Q: The target is a DUF2470 domain-containing protein from an Acidobacteriota bacterium.

Target sequence: MTDFEDRIRRMAREAMVELGRDGVEIADVVEPPGADYCVISFTDENVRPIEIPKPLGAGESQELDEIRRALQYRFGT

Starting minibinder: SLSKYYVLVVPQKDGTYVIWLFDRRTREFIALAELKGKVDVPEEDLVGEDEKGNTISRKFKTREEAEKVAEIVKKALQ

This is the structural model for those sequences.
Amino acid sequence: MTDFEDRIRRMAREAMVELGRDGVEIADVVEPPGADYCVISFTDENVRPIEIPKPLGAGESQELDEIRRALQYRFGT
Amino acid sequence: SLSKYYVLVVPQKDGTYVIWLFDRRTREFIALAELKGKVDVPEEDLVGEDEKGNTISRKFKTREEAEKVAEIVKKALQ
Repeated sequence: MTDFEDRIRRMAREAMVELGRDGVEIADVVEPPGADYCVISFTDENVRPIEIPKPLGAGESQELDEIRRALQYRFGT
Repeated sequence: SLSKYYVLVVPQKDGTYVIWLFDRRTREFIALAELKGKVDVPEEDLVGEDEKGNTISRKFKTREEAEKVAEIVKKALQ
């Protein structure tokens, strides 16, 4: 669980650098109980958190891909 | 009809904490200041001011204080 959060943070930082948004850092990755989604929040109070759907039974690689796509959608031009 | 909120306590770079709410029905995130005048919670629990005097979401010095306010807000919204 901690290792997956570290991978998410690393992947997110890489994605934000590619998008020219390297000043936007992830604060937390949270999976609400019973949810089929996770929430990513940021250390900048002006950056609204995002909700990312996660399919049940998906491998870690698929979840990282979904998170990357969500970040690109939210922060891309 | 039943609005369920998931409450986030989010650490900031300066070591303070802010509260975001996630409306699970609409899938929208709500800043604490956006609840001003919309819930039965004292304004002082929801808002603060920036250097220019603009109303902003309250910042908390500790996670514990933020969590206490989060529970108050969550109960007021149920």

A: All structures and outcomes here are computed predictions, and real binding may differ.

Q: What does E49K/E51K do? Neither binder glutamate has a steady contact with the target.

A: Predicted binding is improved, and this becomes the working design. The lysines make no lasting contacts either, so contacts don't explain the gain. Added positive charge may suit this acidic target.

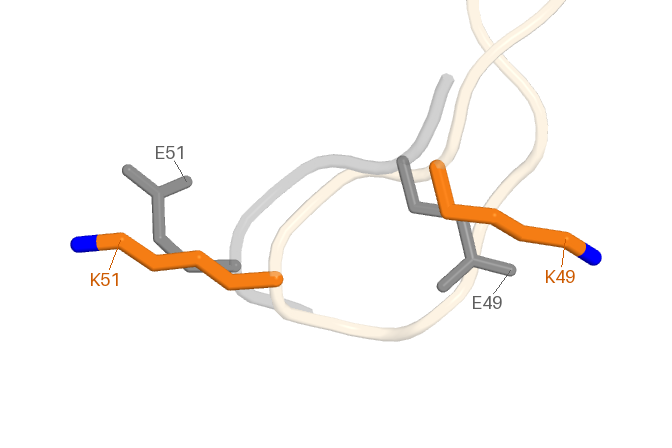
E49K/E51K, with old side chains gray and new ones orange; target residues, blue in other close-ups, are too distant to appear. Each close-up shows one of several predicted models, with close polar atoms joined by dashes; the text goes by what most predictions agree on, which may be fewer bonds.

Q: And K13G/F29Y? Loop residue K13 shares a backbone hydrogen bond with target T43, while F29, on strand 3, rests against target V39, R48, P49, I50 and E51.

A: Predicted binding is greatly reduced, and the binder cannot be placed reliably. Glycine may loosen the loop, or tyrosine's hydroxyl may fit poorly in the largely nonpolar site.

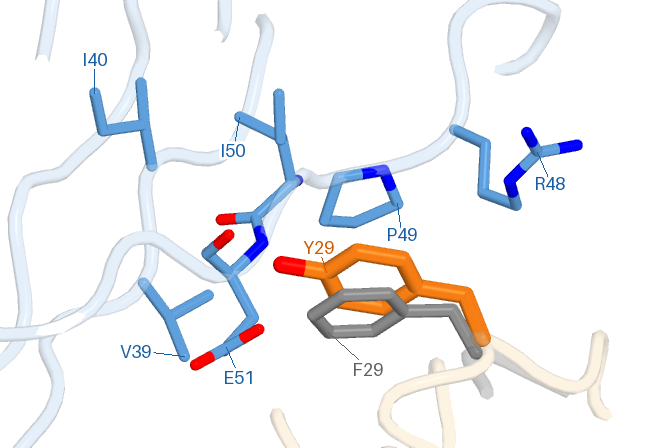
F29Y overlaid on the earlier pose, with target V39, I40 and R48 to E51.

Q: What about Y6S/F29K/R63Y? Y6, on strand 1, touches target V30 and P32, F29 covers the patch around target P49, and helix residue R63 grazes target D28.

A: This is a far poorer predicted binder, with no dependable docking. Trading two aromatic rings for a small polar group and a charge probably sacrifices hydrophobic burial.

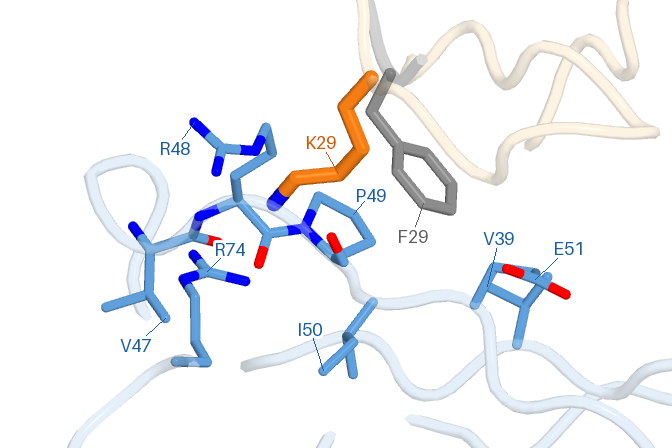
F29K overlaid on the earlier pose, with target V39, V47 to E51 and R74.

Q: How does Q12R/K13R/F22I fare? Q12 touches target T43 and E45 and hydrogen-bonds to the target backbone at F42 and E45. K13 bonds to target T43, and F22, on strand 2, meets target Y37 and E51.

A: It is predicted to diminish binding sharply. No trustworthy arrangement emerges, but branched isoleucine may be a poor substitute for a flat ring beside target Y37.

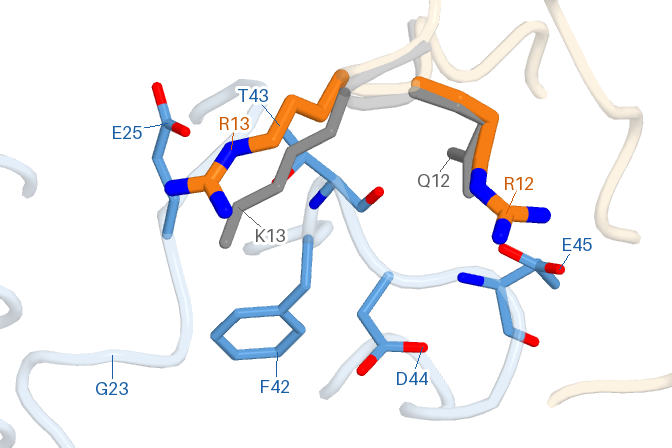
Q12R/K13R overlaid on the earlier pose, with target G23, E25 and F42 to E45.

Q: And V10I/F29Y? V10, on strand 1, sits against target S41, and F29 against target V39 and R48 to E51.

A: Predicted binding is much reduced, and the binder's position is uncertain. Both edits add bulk, so either could crowd the interface.

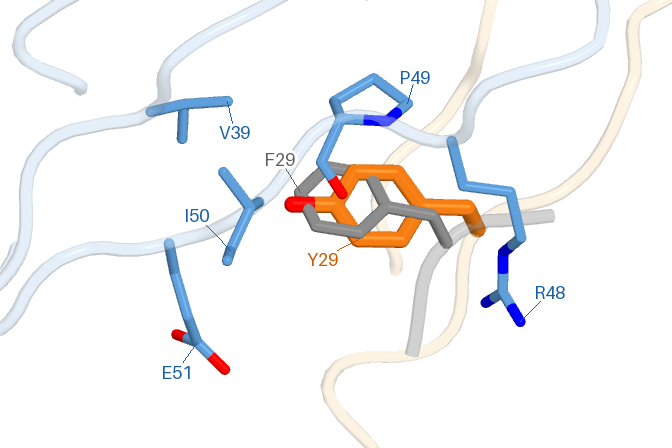
F29Y with target V39 and R48 to E51.

Q: What happens with L8F/R25E? L8, on strand 1, touches target V39, while loop residue R25 has no steady partner.

A: The pair is predicted to boost binding and joins the working design. F8 reaches target P49 as well as V39, though binder Y6 leaves target V30 and binder R27 no longer nestles against target E51. Binder E25 makes no lasting contact, so better filling by the ring is a plausible but unisolated cause.

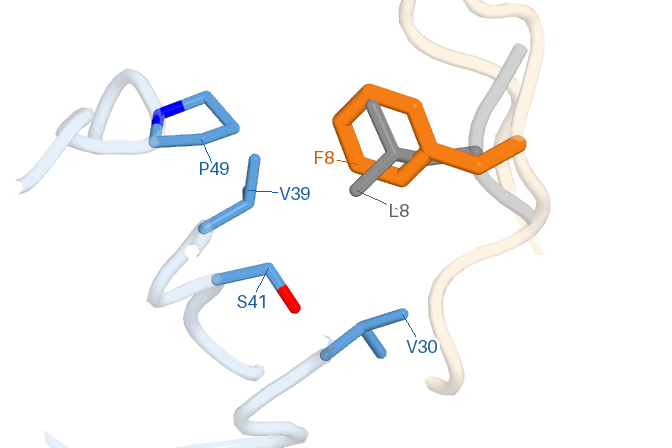
L8F with target V30, V39, S41 and P49.

Q: And Y6M/R27K? Y6 now touches target P32 and V39, and R27, on strand 3, forms salt bridges with target D36 and E51.

A: Predicted binding is strongly reduced. The binder docks differently, with M6 against target S41 and P49 and K27 paired with target D28. The ring and arginine's broad charged group may have helped fix its orientation.

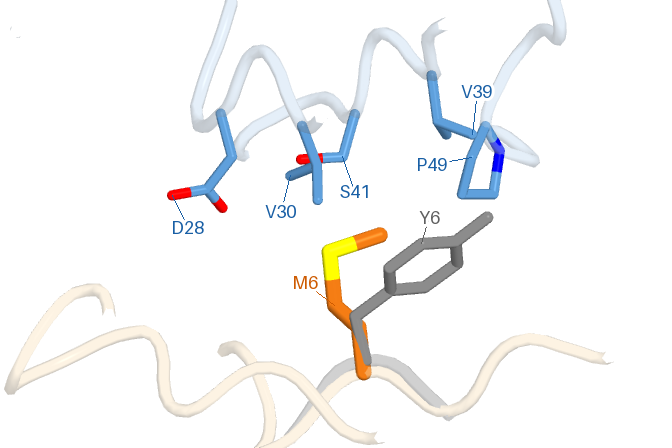
Y6M, with the old binder overlaid on the new pose, near target D28, V30, V39, S41 and P49.

Q: What of F8H/F29Y/K59Q? F8 and F29 both touch target V39 and P49, and loop residue K59 forms a salt bridge with target E45.

A: The variant is a much poorer predicted binder and has no convincing placement. It makes two hydrophobic contacts more polar and removes a charge pair, any of which could hurt.

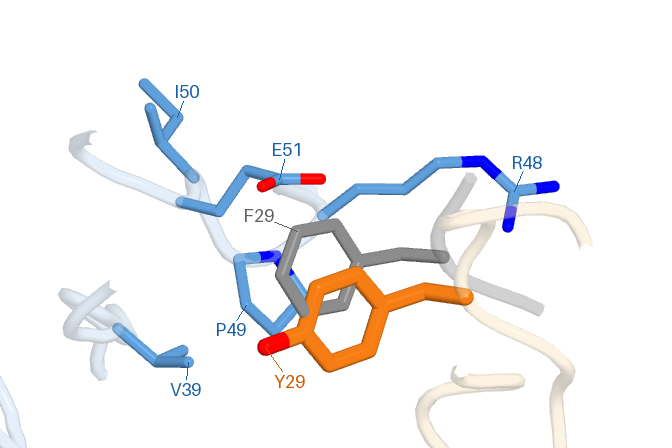
F29Y beside target V39 and R48 to E51.

Q: And F8L/F22A/F29Y? Together these rings cover target Y37, V39 and R48 to E51.

A: Predicted binding is heavily reduced. L8 touches only target P49, A22 loses contact, and binder R24 loses its hydrogen bond to target Y37. Y29 hydrogen-bonds to target E51 and, through the backbone, R48, but leaves target I50. Binder K13 and R27 gain contacts too, yet these apparently cannot replace the lost aromatic packing.

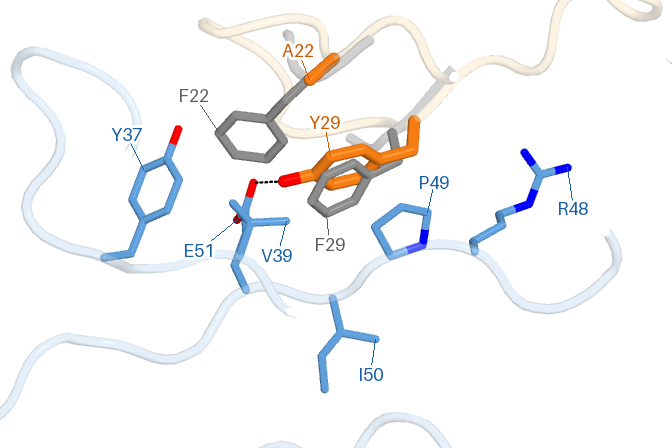
F22A/F29Y with target Y37, V39 and R48 to E51.

Q: How about V10L/F29W? V10 meets target S41, and F29 the patch around target P49.

A: These edits are predicted to diminish binding greatly. The binder shifts, putting L10 against target P32 and Y37, and W29 along target V30 to P33. The larger side chains may not fit the original arrangement.

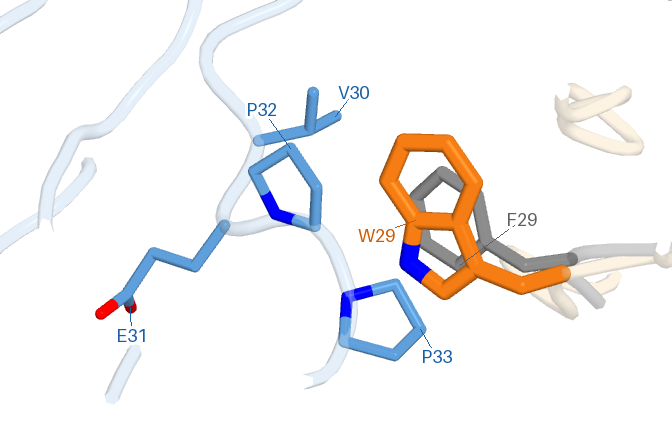
F29W, with the old binder overlaid on the new pose, near target V30 to P33.

Q: And Y6L/F22H? Y6 lies against target P32 and V39, and F22 against target Y37 and E51.

A: This is a far poorer predicted binder. L6 keeps only target P32. H22 touches and hydrogen-bonds to target Y37 but leaves target E51. Binder R24 loses its bond to Y37, while binder R27 settles against Y37 and E51. Thinner hydrophobic coverage may outweigh the new contacts.

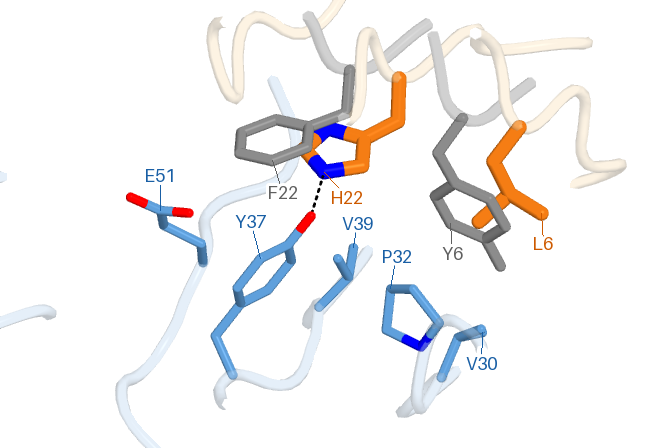
Y6L/F22H with target V30, P32, Y37, V39 and E51.

Q: What does F22Y/R27L do? F22 touches target Y37 and E51, and R27 pairs with target D36 and E51.

A: Predicted binding is reduced. Y22 keeps the ring's partners and binder Y6 regains target V30, but L27 has no steady contact. Losing the salt bridges is the likelier cost.

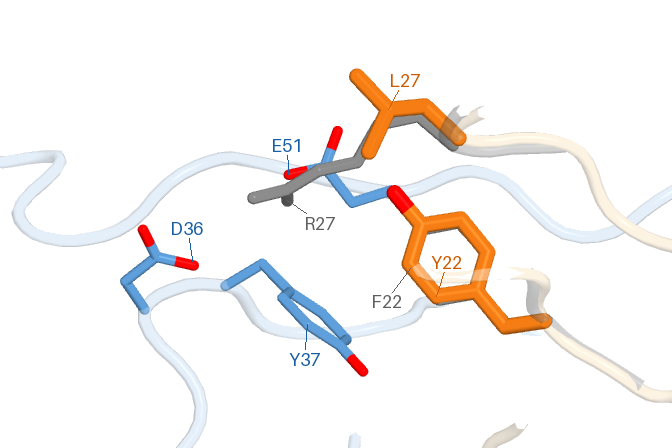
F22Y/R27L with target D36, Y37 and E51.

Q: And Y6E/Q12L/K13S? Y6 touches target P32 and V39, Q12 bonds to the target backbone at F42 and E45, and K13 bonds to it at T43.

A: This is a better predicted binder and becomes the working design. E6 keeps target P32, L12 lies against target T43 and E45 without glutamine's hydrogen bonds, and S13 preserves the backbone bond. Binder F8 trades target P49 for V30 and P32, perhaps using room the tyrosine vacates. No single edit can be credited.

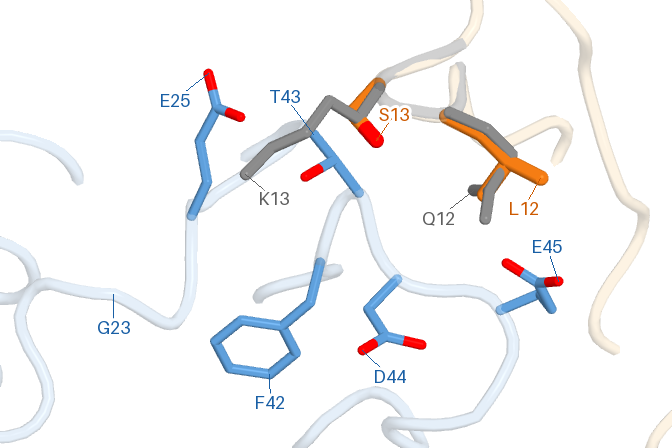
Q12L/K13S with target G23, E25 and F42 to E45.

Q: What about F22A/F29N? F22 meets target Y37 and E51, and F29 spans target V39 and R48 to E51.

A: Predicted binding is severely reduced, leaving no reliable model of the complex. Alanine and asparagine probably cannot cover the surface those rings bury.

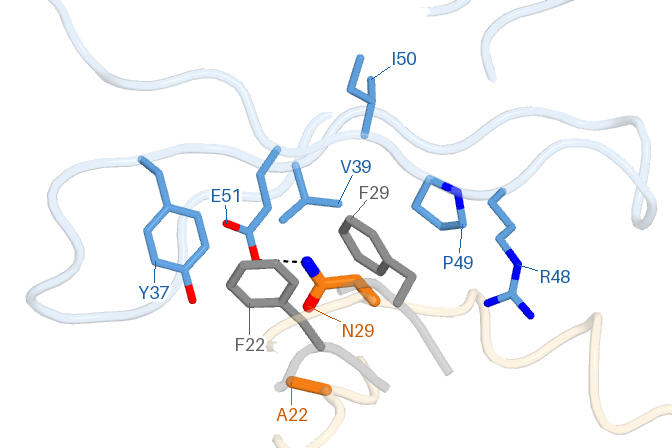
F22A/F29N with target Y37, V39 and R48 to E51.

Q: And F8W/F29H? F8 now touches target V30, P32 and V39, while F29 occupies the patch around target P49.

A: The pair is predicted to diminish binding steeply, and the docking is unresolved. Tryptophan may be too large for its site, or histidine too polar.

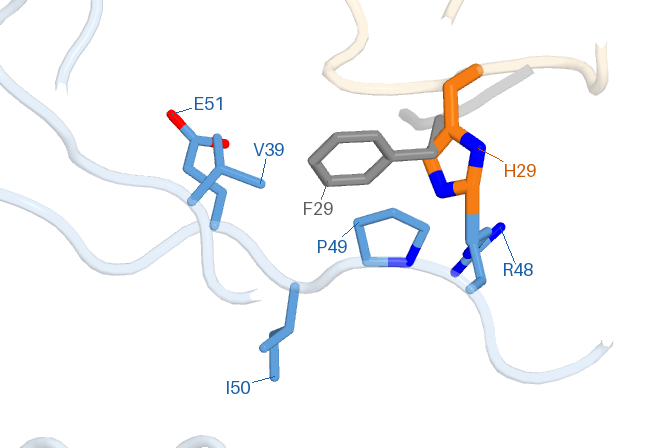
F29H with target V39 and R48 to E51.

Q: How does E6K/R24L fare? E6 touches target P32, and loop residue R24 hydrogen-bonds to target Y37.

A: Predicted binding is essentially unchanged, so the working design stays. K6 still touches P32, L24 leans on Y37, and target R48 gains a backbone bond with binder F29 and a salt bridge with binder E34. The charge at position 6 seems unimportant, unless the effects cancel.

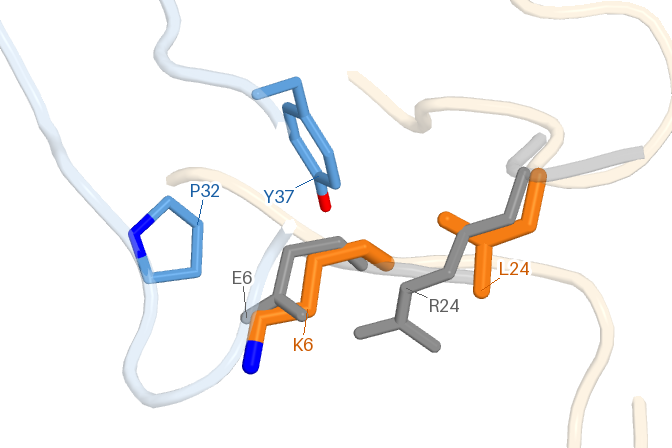
E6K/R24L with target P32 and Y37.

Q: And L12Q/S13K/K51E? L12 touches target T43 and E45, S13 bonds to target T43, and binder K51 has no steady partner.

A: Predicted binding is about the same, and the edits are not kept. Q12 recovers its bonds to the target backbone, K13 keeps the T43 bond, and binder F29 and E34 again bond with target R48. These edits all restore starting residues, hinting that replacing Y6 mattered more in the earlier gain.

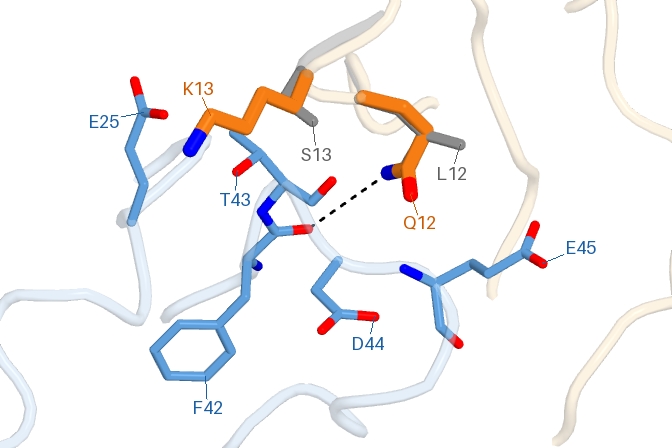
L12Q/S13K with target E25 and F42 to E45.

Q: What of S13K/A33G? S13 bonds to target T43, and loop residue A33 makes no lasting contact.

A: Predicted binding is roughly unchanged, and the working design stands. G33 also lacks a partner, and K13 keeps the bond, presumably because it needs only backbone atoms.

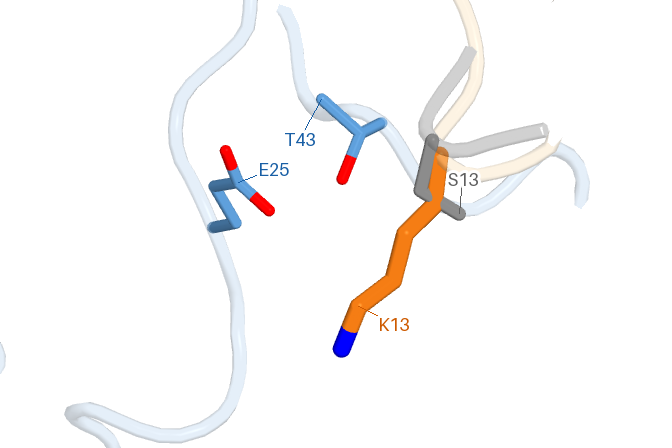
S13K with target E25 and T43.

Q: And F8L/P11K/F29Y? F8 touches target V30, P32 and V39, P11 on strand 1 meets target A27 and D28, and F29 covers the patch around target P49.

A: This is a much poorer predicted binder, without a credible placement. Leucine may underfill its site, losing proline may relax the strand, and tyrosine may again fit badly.

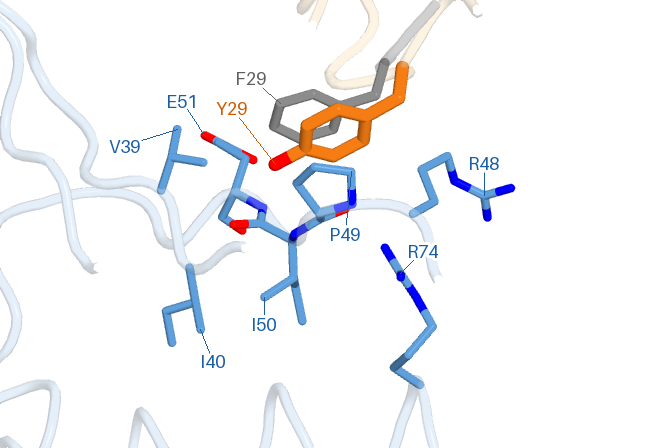
F29Y overlaid on the earlier pose, with target V39, I40, R48 to E51 and R74.

Q: Which design is best overall?

A: The working design carrying Y6E/L8F/Q12L/K13S/R25E/E49K/E51K. It is a far better predicted binder than the start, with a confidently modelled interface.

Its sequence: SLSKYEVFVVPLSDGTYVIWLFDRETREFIALAELKGKVDVPEEDLVGKDKKGNTISRKFKTREEAEKVAEIVKKALQ

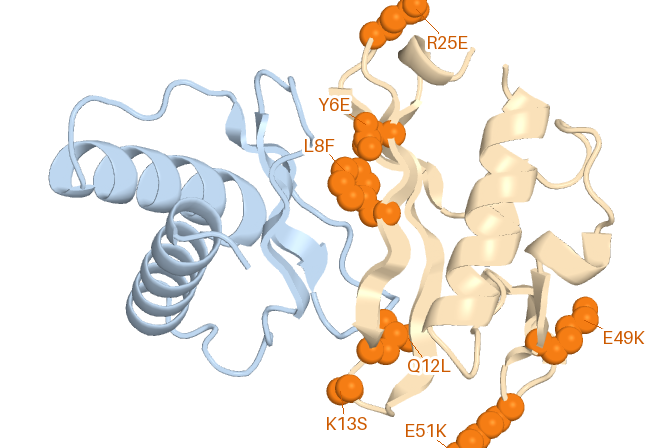
The final complex, with the target pale blue, the binder pale orange and side chains that differ from the start as orange spheres.

Q: What does this target want from a binder?

A: The predictions favor phenylalanines across the binder's strands: F8 against target V30, P32 and V39, F22 against target Y37 and E51, and F29 against target V39 and R48 to E51. Binder V10, P11 and the unedited W20 extend that surface. Positive side chains meet the target's acids, R27 pairing with target D36 and E51 and K59 with target E45.

Other binder positions appear more flexible. Position 6 accepts glutamate or lysine, 12 leucine or glutamine, and 13 serine or lysine, with its backbone bonded to target T43.

The predictions argue against replacing F29, shrinking F22, enlarging V10 or giving up R27. Each of those changes came with other edits, so individual blame is uncertain, but every variant lacking F29, even with tyrosine in its place, is a far poorer predicted binder.